The starting design was an antibody Fv that lay across the β-strands of its target, a bacterial ApeI dehydratase-like domain-containing protein, with the heavy chain (HC) making most of the contact and the light chain (LC) adding its CDR-L3. All structures and binding effects described here were computed, not measured.

Target sequence: MIKHPKLLASEISADKSECILEIYIPKEIIFFLGHFADTPILPGVVQVDWAIYFSEKLMDINKNNIRDIPQVKFTQVIFPDTQLFLSLKRENNKIRFRYFDEINIYSLGIFKI

Starting design: VH: QVQLVQSGAEVKKPGSSVKVSCKASGGSIRRFGLSWVRQAPGQGLEWMGWILALVDFKNYAQKFQGRVIITADESSNTAYMELNSLKSEDTAVYYCAKETFVKLPDPETPSVYILDIWGQGTMVTVSS VL: DIVLTQTPLSLPVSLGDQASISCRSSQSLLLGEGNNALHWYLQKPGQSPKLLIYKASDRFSGVPDRFSGSGSGTDFTLKISRVEAEDLGVYFCSQSLGLGPFTFGAGTKLELK

Co-folded model of the target and the binder:
């Protein structure tokens, strides 16, 4: 049962305050299963959840300290079978995230830590 | 077609700093990664670091941590590489080079990164 | 860190000769499906490096078909079927496994006898 994207590559700064990830979003991911929509899309709440997940995994962030609702802007839909990038940057008590590729910005947001 | 034009040659004293510019045309420096690579006289190529201005991401080779600052000014479409506390061994030609991600047919395979467009180079001479 | 070892470091030729340059990597550069993160650059005297071959065997735009690349994993070869005067210079192999750092071989100087 697949709940997270496949991490293809990463670059993490020495102080772990910044990282950029290359990820692949499989069709088999659990959030697409059981849907009869012709063109399933990656839910916005999942995009936020993954940004938090990788921040905890790669940047020494304790997810239990996240208390506020994240501020998020969605500019384009993300489809299954997509290869794209996720950037995470710590700015004081906030994590800024962006999902993007060479052409598009898909979403961006901030959560407090 | 993106083109990269660098600032002119500089002569510096040990202990000083140099700031080399790299102006892009035919494309926005915000939209692609930009690497800095140097070459000491008669030597090979040494990668220094890179910037992706779209997401304000920078990373430096460990050798240059603490001495190099790479920046981009999107309004002038110009990137900069500043090297501080210069020594005679910093005498080199400094290049900026555009990074391009080459996606492979299998989306589960990481992209390949190439340096497909290079600036003309900037000679920096450090001498007392 | 990935170390790239080029041989020979100097390759004297006559025009019209076939030339062959080797690059060995300390780690496999195979990404899967026969794709390798190994590239070749030519630096002519007084010029910046220019990309010749990427992914071990793919010619970059405008590169003549007398240049060919081969190899996989850790051993790679660049061949020039008939050397022309414009081919003289220093050849560098380079790897781009992951997001960084990039590394370069020491170079092979192709020069007239």
């Amino acid at each position: 049962m697949i709940k997270h994207p496949k991490l293809l590559a990463s670059e993490i700064s020495a102080d772990k305050s910044e990282c950029i990830l290359e990820i692949y979003i499989p069709k088999e991911i659990i959030f697409f299963l059981g849907h009869f929509a012709d063109t399933p899309i990656l839910p916005g709440v999942v995009q936020v959840d993954w940004a938090i997940y990788f921040s905890e995994k790669l940047m020494d962030i304790n997810k239990n300290n996240i208390r506020d609702i994240p501020q998020v802007k969605f500019t384009q839909v993300i489809f299954p079978d997509t290869q794209l990038f996720l950037s995470l940057k710590r700015e004081n008590n906030k994590i800024r995230f962006r999902y993007f590729d060479e052409i598009n910005i898909y979403s961006l947001g901030i959560f407090k830590i | 077609q993106v083109q990269l034009v660098q600032s002119g040659a500089e002569v510096k004293k040990p202990g000083s700093s140099v700031k080399v510019s790299c102006k892009a045309s035919g494309g926005s420096i915000r939209r692609f990664g930009l690497s800095w690579v140097r070459q000491a006289p008669g030597q090979g190529l040494e990668w220094m670091g890179w910037i992706l201005a779209l997401v304000d991401f920078k990373n430096y080779a460990q050798k240059f941590q603490g001495r190099v600052i790479i920046t981009a000014d999107e309004s002038s479409n110009t990137a900069y590489m500043e090297l501080n506390s210069l020594k005679s061994e910093d005498t080199a030609v400094y290049y900026c080079a555009k990074e391009t991600f080459v996606k492979l047919p299998d989306p589960e395979t990481p992209s390949v990164y190439i340096l497909d467009i290079w600036g003309q180079g900037t000679m920096v001479t450090v001498s007392s | 860190d990935i170390v790239l070892t080029q041989t020979p470091l100097s390759l004297p030729v006559s025009l019209g000769d076939q030339a062959s340059i080797s690059c060995r990597s300390s780690q496999s550069l195979l990404l899967g499906e026969g794709n390798n993160a190994l590239h070749w650059y030519l630096q002519k005297p007084g010029q910046s490096p220019k990309l010749l071959i990427y992914k071990a065997s793919d010619r970059f735009s405008g590169v003549p078909d007398r240049f060919s690349g081969s190899g996989s994993g850790t051993d790679f070869t660049l061949k020039i079927s008939r050397v022309e005067a414009e081919d003289l210079g220093v050849y560098f192999c380079s790897q781009s496994l992951g997001l960084g750092p990039f590394t370069f071989g020491a170079g092979t100087k192709l020069e007239l006898k």

Numbering runs sequentially along each chain, and residues without an HC or LC label belong to the target. CDR-H2 covered I20, S87, R98 and F100 and formed a salt bridge to K89, while CDR-H3 stretched from F85 and E102 across to Y24 and K6. CDR-L3 rested on the strand from A9 to E11. Each candidate was made from the template, the best design up to that point.

Candidate 1 combined HC L54->I, HC E108->R and LC L99->I. HC L54 had touched F100 and hydrogen-bonded to R98 through its backbone, HC E108 had paired with K6 and leaned on Y24, and LC L99 had covered A9, S10, E11 and I20. It underperformed badly in silico. No reliable pose emerged, so contacts could not explain why.

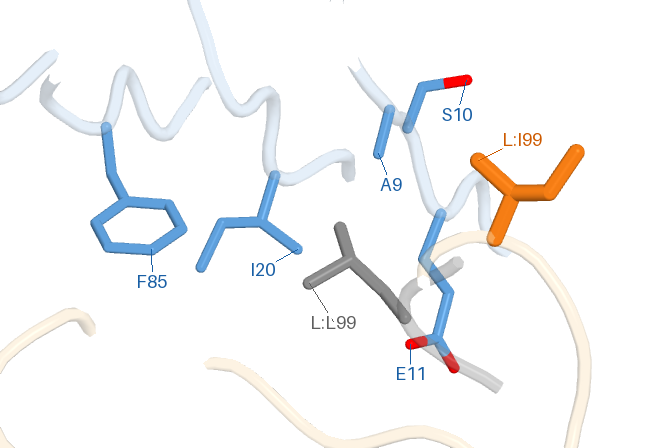
LC L99->I is overlaid on the template's pose near A9, S10, E11, I20 and F85, with the old side chain gray, the new one orange and target residues blue. Each close-up shows one of several predicted models, with close polar atoms joined by dashes; the description keeps to bonds found in a majority of the models.

Candidate 2 carried HC D56->Y, HC K58->Y and LC L99->K, replacing the salt-bridge partner of K89, a lysine grazing E18 and the leucine over I20. Predicted binding was far weaker. The Fv could not be placed with confidence, but losing an ion pair and putting charge against I20 were both plausible costs.

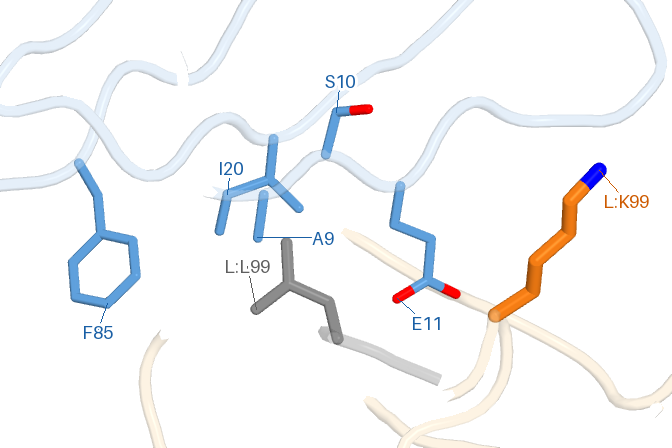
LC L99->K is superposed on the template's pose beside A9, S10, E11, I20 and F85.

In candidate 3, HC E108->R removed the partner of K6, HC Y113->R replaced a ring just brushing F85, and LC L99->F enlarged the residue over A9 to E11 and I20. It outperformed the starting design in silico and became the template. LC F99 kept the leucine's contacts and also reached L21, E22 and F85. HC R108 retained only Y24, HC R113 made no lasting contact, and HC W50 let go of E11. Broader packing may have helped, as may added positive charge facing an acidic surface, but neither was isolated.

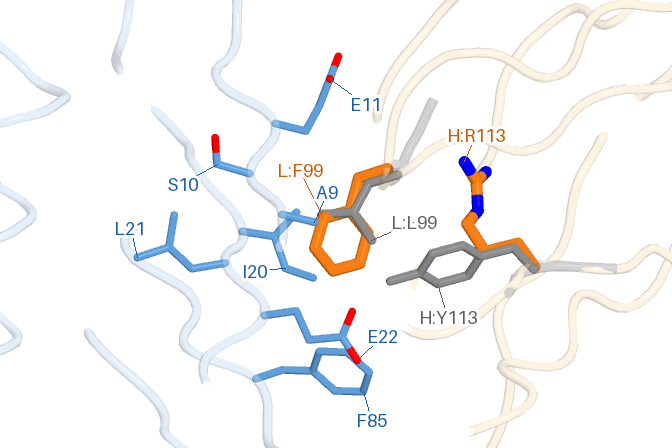
LC L99->F and HC Y113->R appear with A9 to E11, I20 to E22 and F85.

Candidate 4 brought HC L54->V, HC F57->M and LC F99->P. HC L54 had contacted R98, F100 and I105, HC F57 had lain over E11 and E18 to I20, and LC F99 had covered the adjoining patch. The modelled interaction got weaker. HC V54 kept only I105, HC M57 traded E11 for S87 and K89, and LC P99 fell short of L21, E22 and F85. Giving up both aromatic rings probably worsened the fit against the sheet.

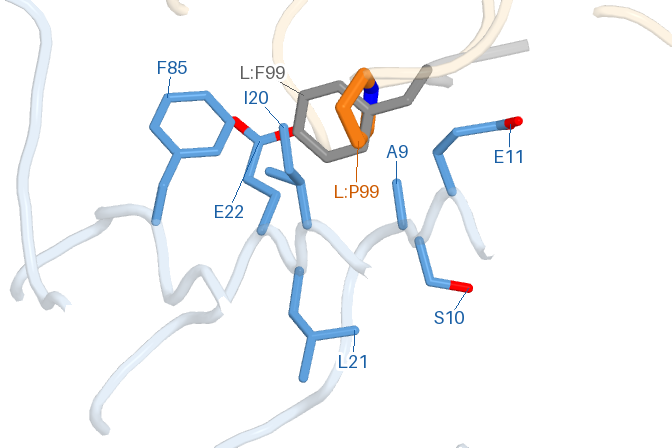
LC F99->P is shown against A9 to E11, I20 to E22 and F85.

Candidate 5 made HC P107->Y and HC R108->L, where both residues had touched Y24 and the proline also Q83, plus LC G100->R at the fringe of E11. Predicted binding hardly changed, and the template stayed. HC Y107 met Y24 and D81, HC L108 skimmed K6 and L8, and LC R100 found no stable partner. This end of CDR-H3 seemed permissive.

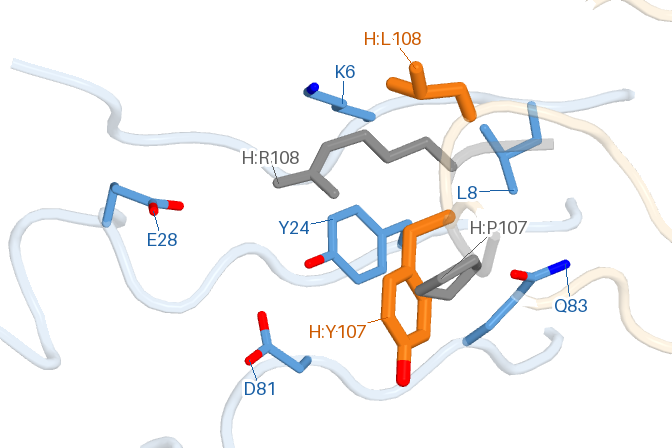
HC P107->Y and HC R108->L are drawn with K6, L8, Y24, D81 and Q83.

Candidate 6 joined HC R30->W, at a marginal contact with I105, to HC F57->V over E11 and E18 to I20, and HC P107->Q beside Y24 and Q83. The set was predicted to impair binding. HC W30 did not engage and HC Q107 kept Y24, while HC V57 merely grazed S87. Valine was probably too short to cover the surface under the ring.

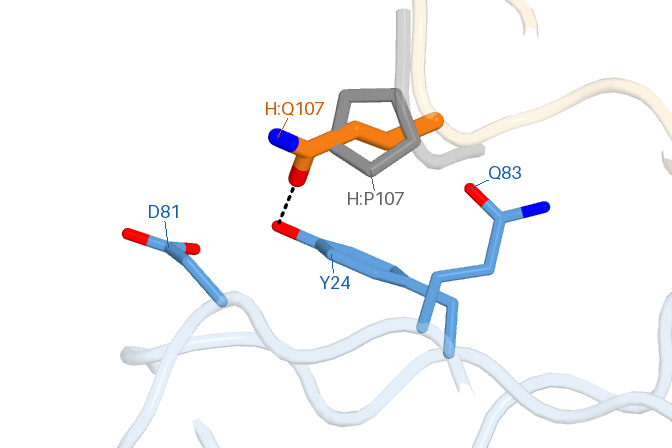
HC P107->Q is seen beside Y24, D81 and Q83.

Candidate 7 comprised HC I29->V, which had no steady contact, HC D56->E at the K89 salt bridge, and the reversion LC F99->L on the patch around I20. It performed about like the template in silico and was not retained. HC E56 preserved the bridge but approached the like-charged E91, and LC L99 lost E11, E22 and F85. That leucine sufficed here cautioned against crediting the earlier gain to phenylalanine alone.

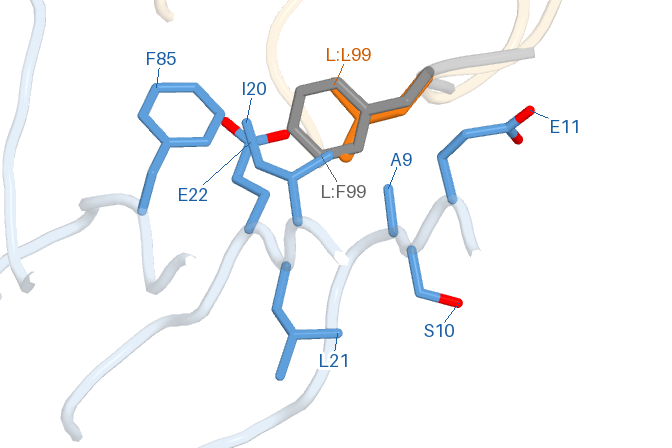
LC F99->L is drawn over A9 to E11, I20 to E22 and F85.

Candidate 8 introduced HC D56->V, HC P107->I and HC P110->I, at residues that had contacted K89, Y24 with Q83, and L8, respectively. The modelled interaction became much weaker. The isoleucines kept those contacts and added D81 and A9, but HC V56 lost both the salt bridge and the backbone hydrogen bond to K89. That loss was the likeliest cause, although removing the prolines may also have loosened CDR-H3.

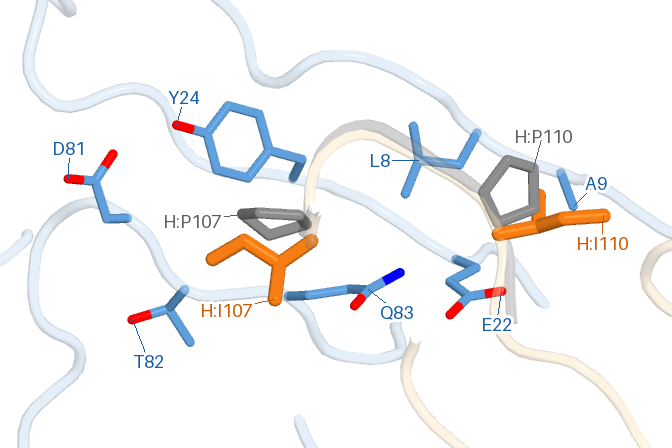
HC P107->I and HC P110->I appear among L8, A9, Y24, D81 and Q83.

Candidate 9 carried HC L52->T, HC K103->P and LC F99->D. HC L52 had rested on F100, HC K103 had hydrogen-bonded to the Q83 backbone, and LC F99 had spanned the patch around I20. It was predicted to bind far more weakly. No dependable pose was found, though an aspartate between E11 and E22 would be expected to meet repulsion, and proline cannot donate a hydrogen bond.

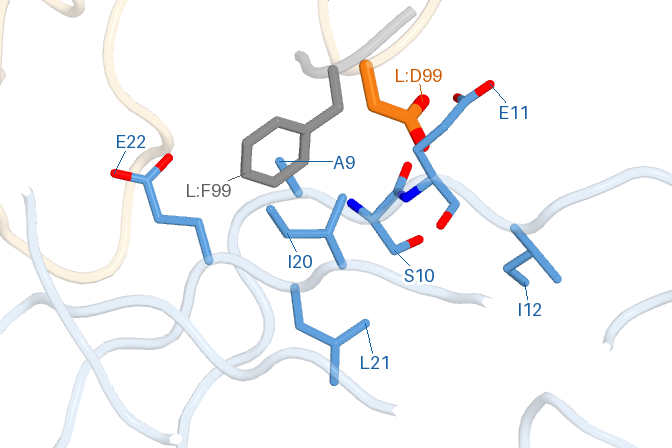
LC F99->D is laid onto the template's pose near A9 to I12 and I20 to E22.

In candidate 10, HC R31->F replaced a faint contact with E102, HC L54->P altered the residue against R98, F100 and I105, and HC R108->N changed one against Y24. The modelled interaction stayed about level, so the template was kept. HC F31 lay against E102 and I103, HC P54 held R98 and F100, and HC N108 added a hydrogen bond to K6. The contacts did not explain why these additions brought no gain.

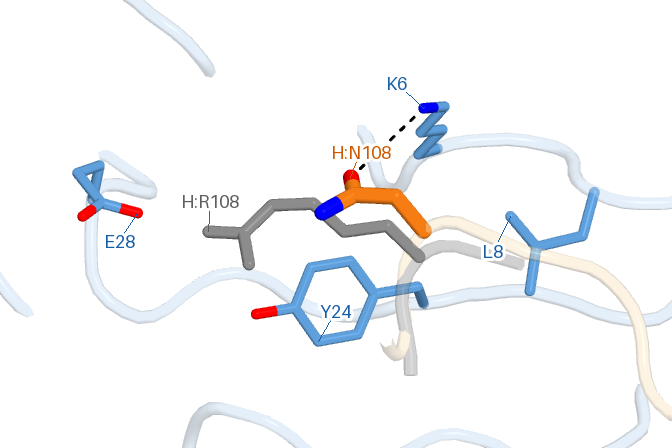
HC R108->N is shown with K6, L8, Y24 and E28.

Candidate 11 combined HC F101->H, HC P110->Y and LC G98->M, where the old residues had touched F85 with E102, L8 and, lightly, A9. It underperformed in silico. HC Y110 kept L8, LC M98 reached A9, E22 and F85, and HC W50 regained E11, but HC H101 held only F85. The smaller, more polar ring or the loss of loop-shaping proline and glycine may have outweighed the new contacts.

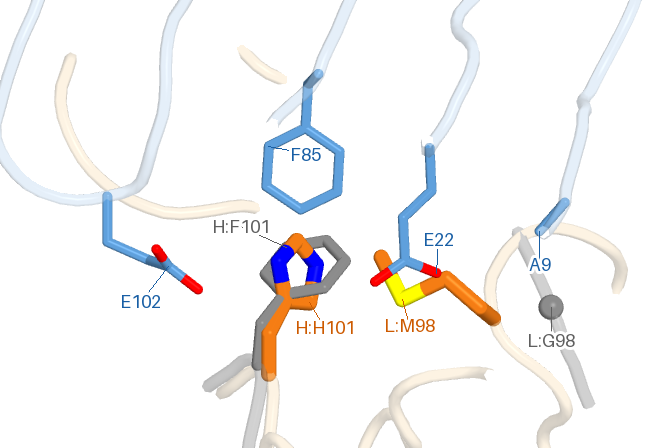
HC F101->H and LC G98->M are pictured with A9, E22, F85 and E102.

Candidate 12 put HC L54->P, against R98, F100 and I105, together with HC F57->N over E11 and E18 to I20, and HC S111->R, where serine had hydrogen-bonded to E22 through backbone and side chain. These were predicted to impair binding severely, leaving no trustworthy pose. Since HC P54 had been tolerated in candidate 10, suspicion fell on the lost ring and the bulky replacement for serine.

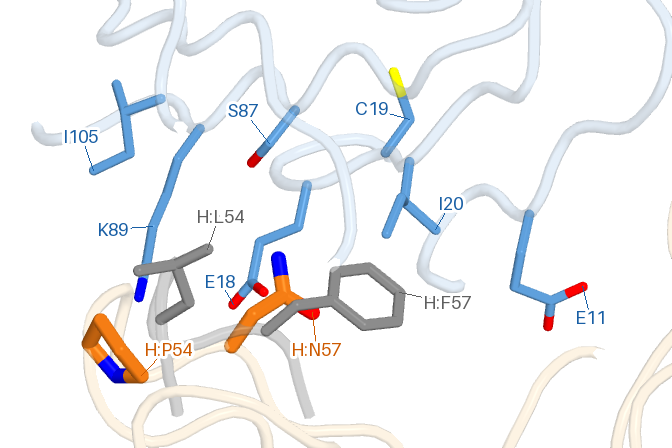
HC F57->N and HC L54->P are overlaid on the template's pose with E11, E18 to I20, S87, K89 and I105.

Candidate 13 made HC E99->Q, at a residue without steady target contact, HC F101->Y against F85 and E102, and LC G100->S at the edge of E11. It was predicted to bind more tightly and became the template. LC S100 hydrogen-bonded to E11, and HC W50 recovered its own bond to E11 and reached I20. HC Y101 kept F85 and its backbone bond to E102, HC Q99 stayed unengaged, and HC L54 lost its bond to R98. Better hydrogen bonding around the E11 carboxylate was an attractive explanation, although the mutations were not tested separately.

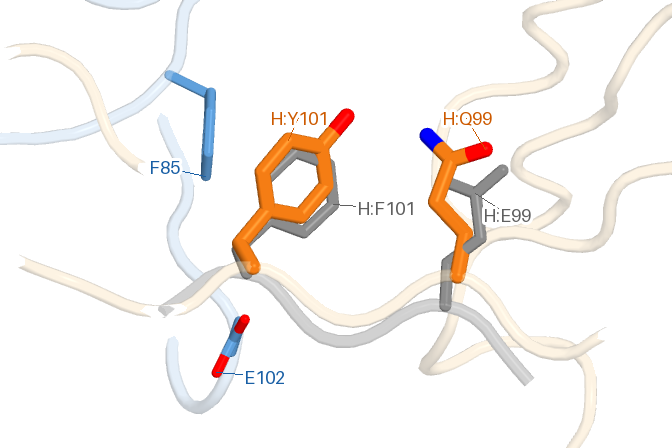
HC F101->Y and HC E99->Q are displayed with F85 and E102.

Candidate 14 carried HC V55->I, HC Y101->L and LC S100->Y. HC V55 had sat on S87, R98 and F100, HC Y101 had engaged F85 and E102, and LC S100 had bonded to E11. The modelled interaction weakened. HC I55 exchanged S87 for I20, HC L101 still touched both partners but lost the backbone bond, and LC Y100 made no stable contact. LC F99 also slipped off L21 and E22, suggesting that its bulky neighbour had disturbed CDR-L3.

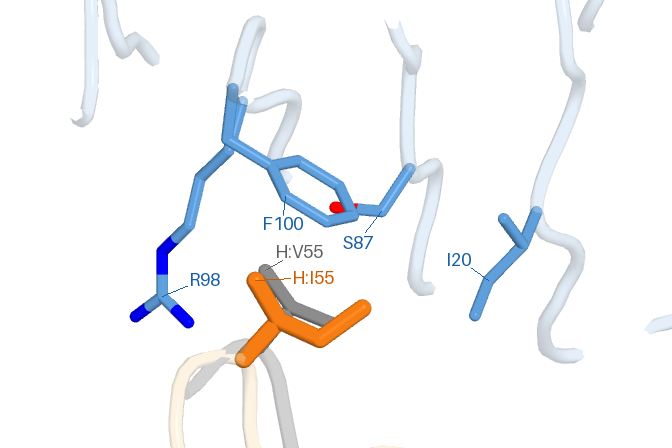
HC V55->I is drawn among I20, S87, R98 and F100.

Candidate 15 brought HC L54->N over F100 and I105, HC V55->E over S87, R98 and F100, and HC T109->W at a backbone bond to Q83. It was predicted to bind more weakly. HC W109 kept that bond, and HC E55 gained a hydrogen bond to S87 and a salt bridge to R98, while HC N54 only brushed R98. The polar contacts probably failed to repay the desolvation cost and the lost hydrophobic cover around F100.

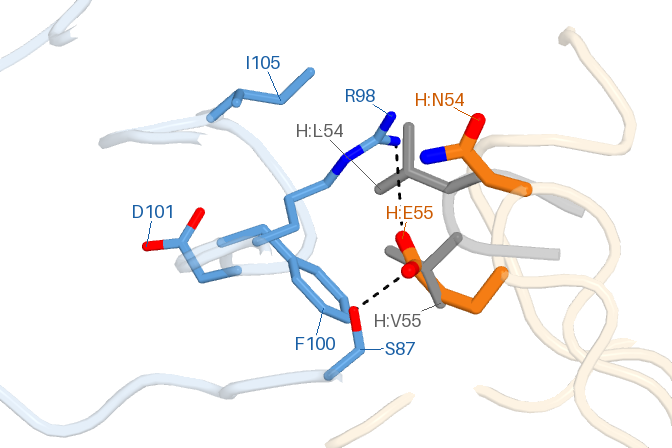
HC V55->E and HC L54->N appear with S87, R98, F100, D101 and I105.

The best design overall was candidate 13, which far outperformed the start in silico and had a confidently predicted interface. It carried HC E108->R, HC Y113->R and LC L99->F from candidate 3, along with HC E99->Q, HC F101->Y and LC G100->S.

Final design: VH: QVQLVQSGAEVKKPGSSVKVSCKASGGSIRRFGLSWVRQAPGQGLEWMGWILALVDFKNYAQKFQGRVIITADESSNTAYMELNSLKSEDTAVYYCAKQTYVKLPDPRTPSVRILDIWGQGTMVTVSS VL: DIVLTQTPLSLPVSLGDQASISCRSSQSLLLGEGNNALHWYLQKPGQSPKLLIYKASDRFSGVPDRFSGSGSGTDFTLKISRVEAEDLGVYFCSQSLGFSPFTFGAGTKLELK

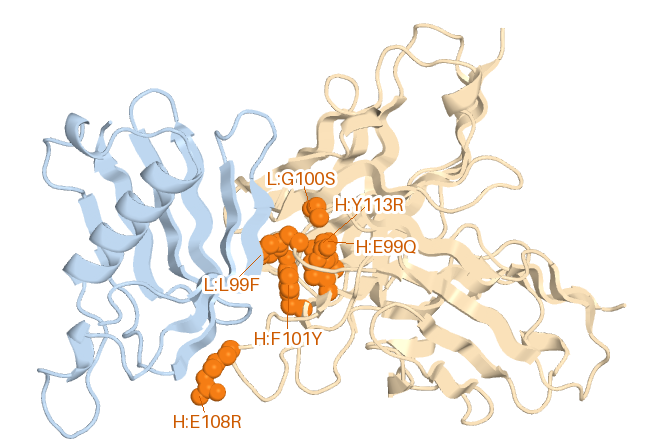
The final complex is shown with the target pale blue, the binder pale orange and side chains that differ from the start as orange spheres.

With the caveat that mutations always came in groups, the predictions favored hydrophobic cover of the sheet, ringed by specific polar contacts. That meant an aromatic ring at HC 57 and phenylalanine or leucine at LC 99 around I20, nonpolar residues at HC 52, 54 and 55 over F100, and tyrosine or phenylalanine at HC 101 against F85. They also favored an acid at HC 56 for K89, hydrogen bonds to E11 from HC W50, HC N59 and a small serine at LC 100, and keeping HC S111 on E22 and HC K103 on Q83. HC 107 and 108 appeared more forgiving. The changes to avoid were removing the acid at HC 56 or the ring at HC 57, placing charge at LC 99, and making the cover over F100 polar.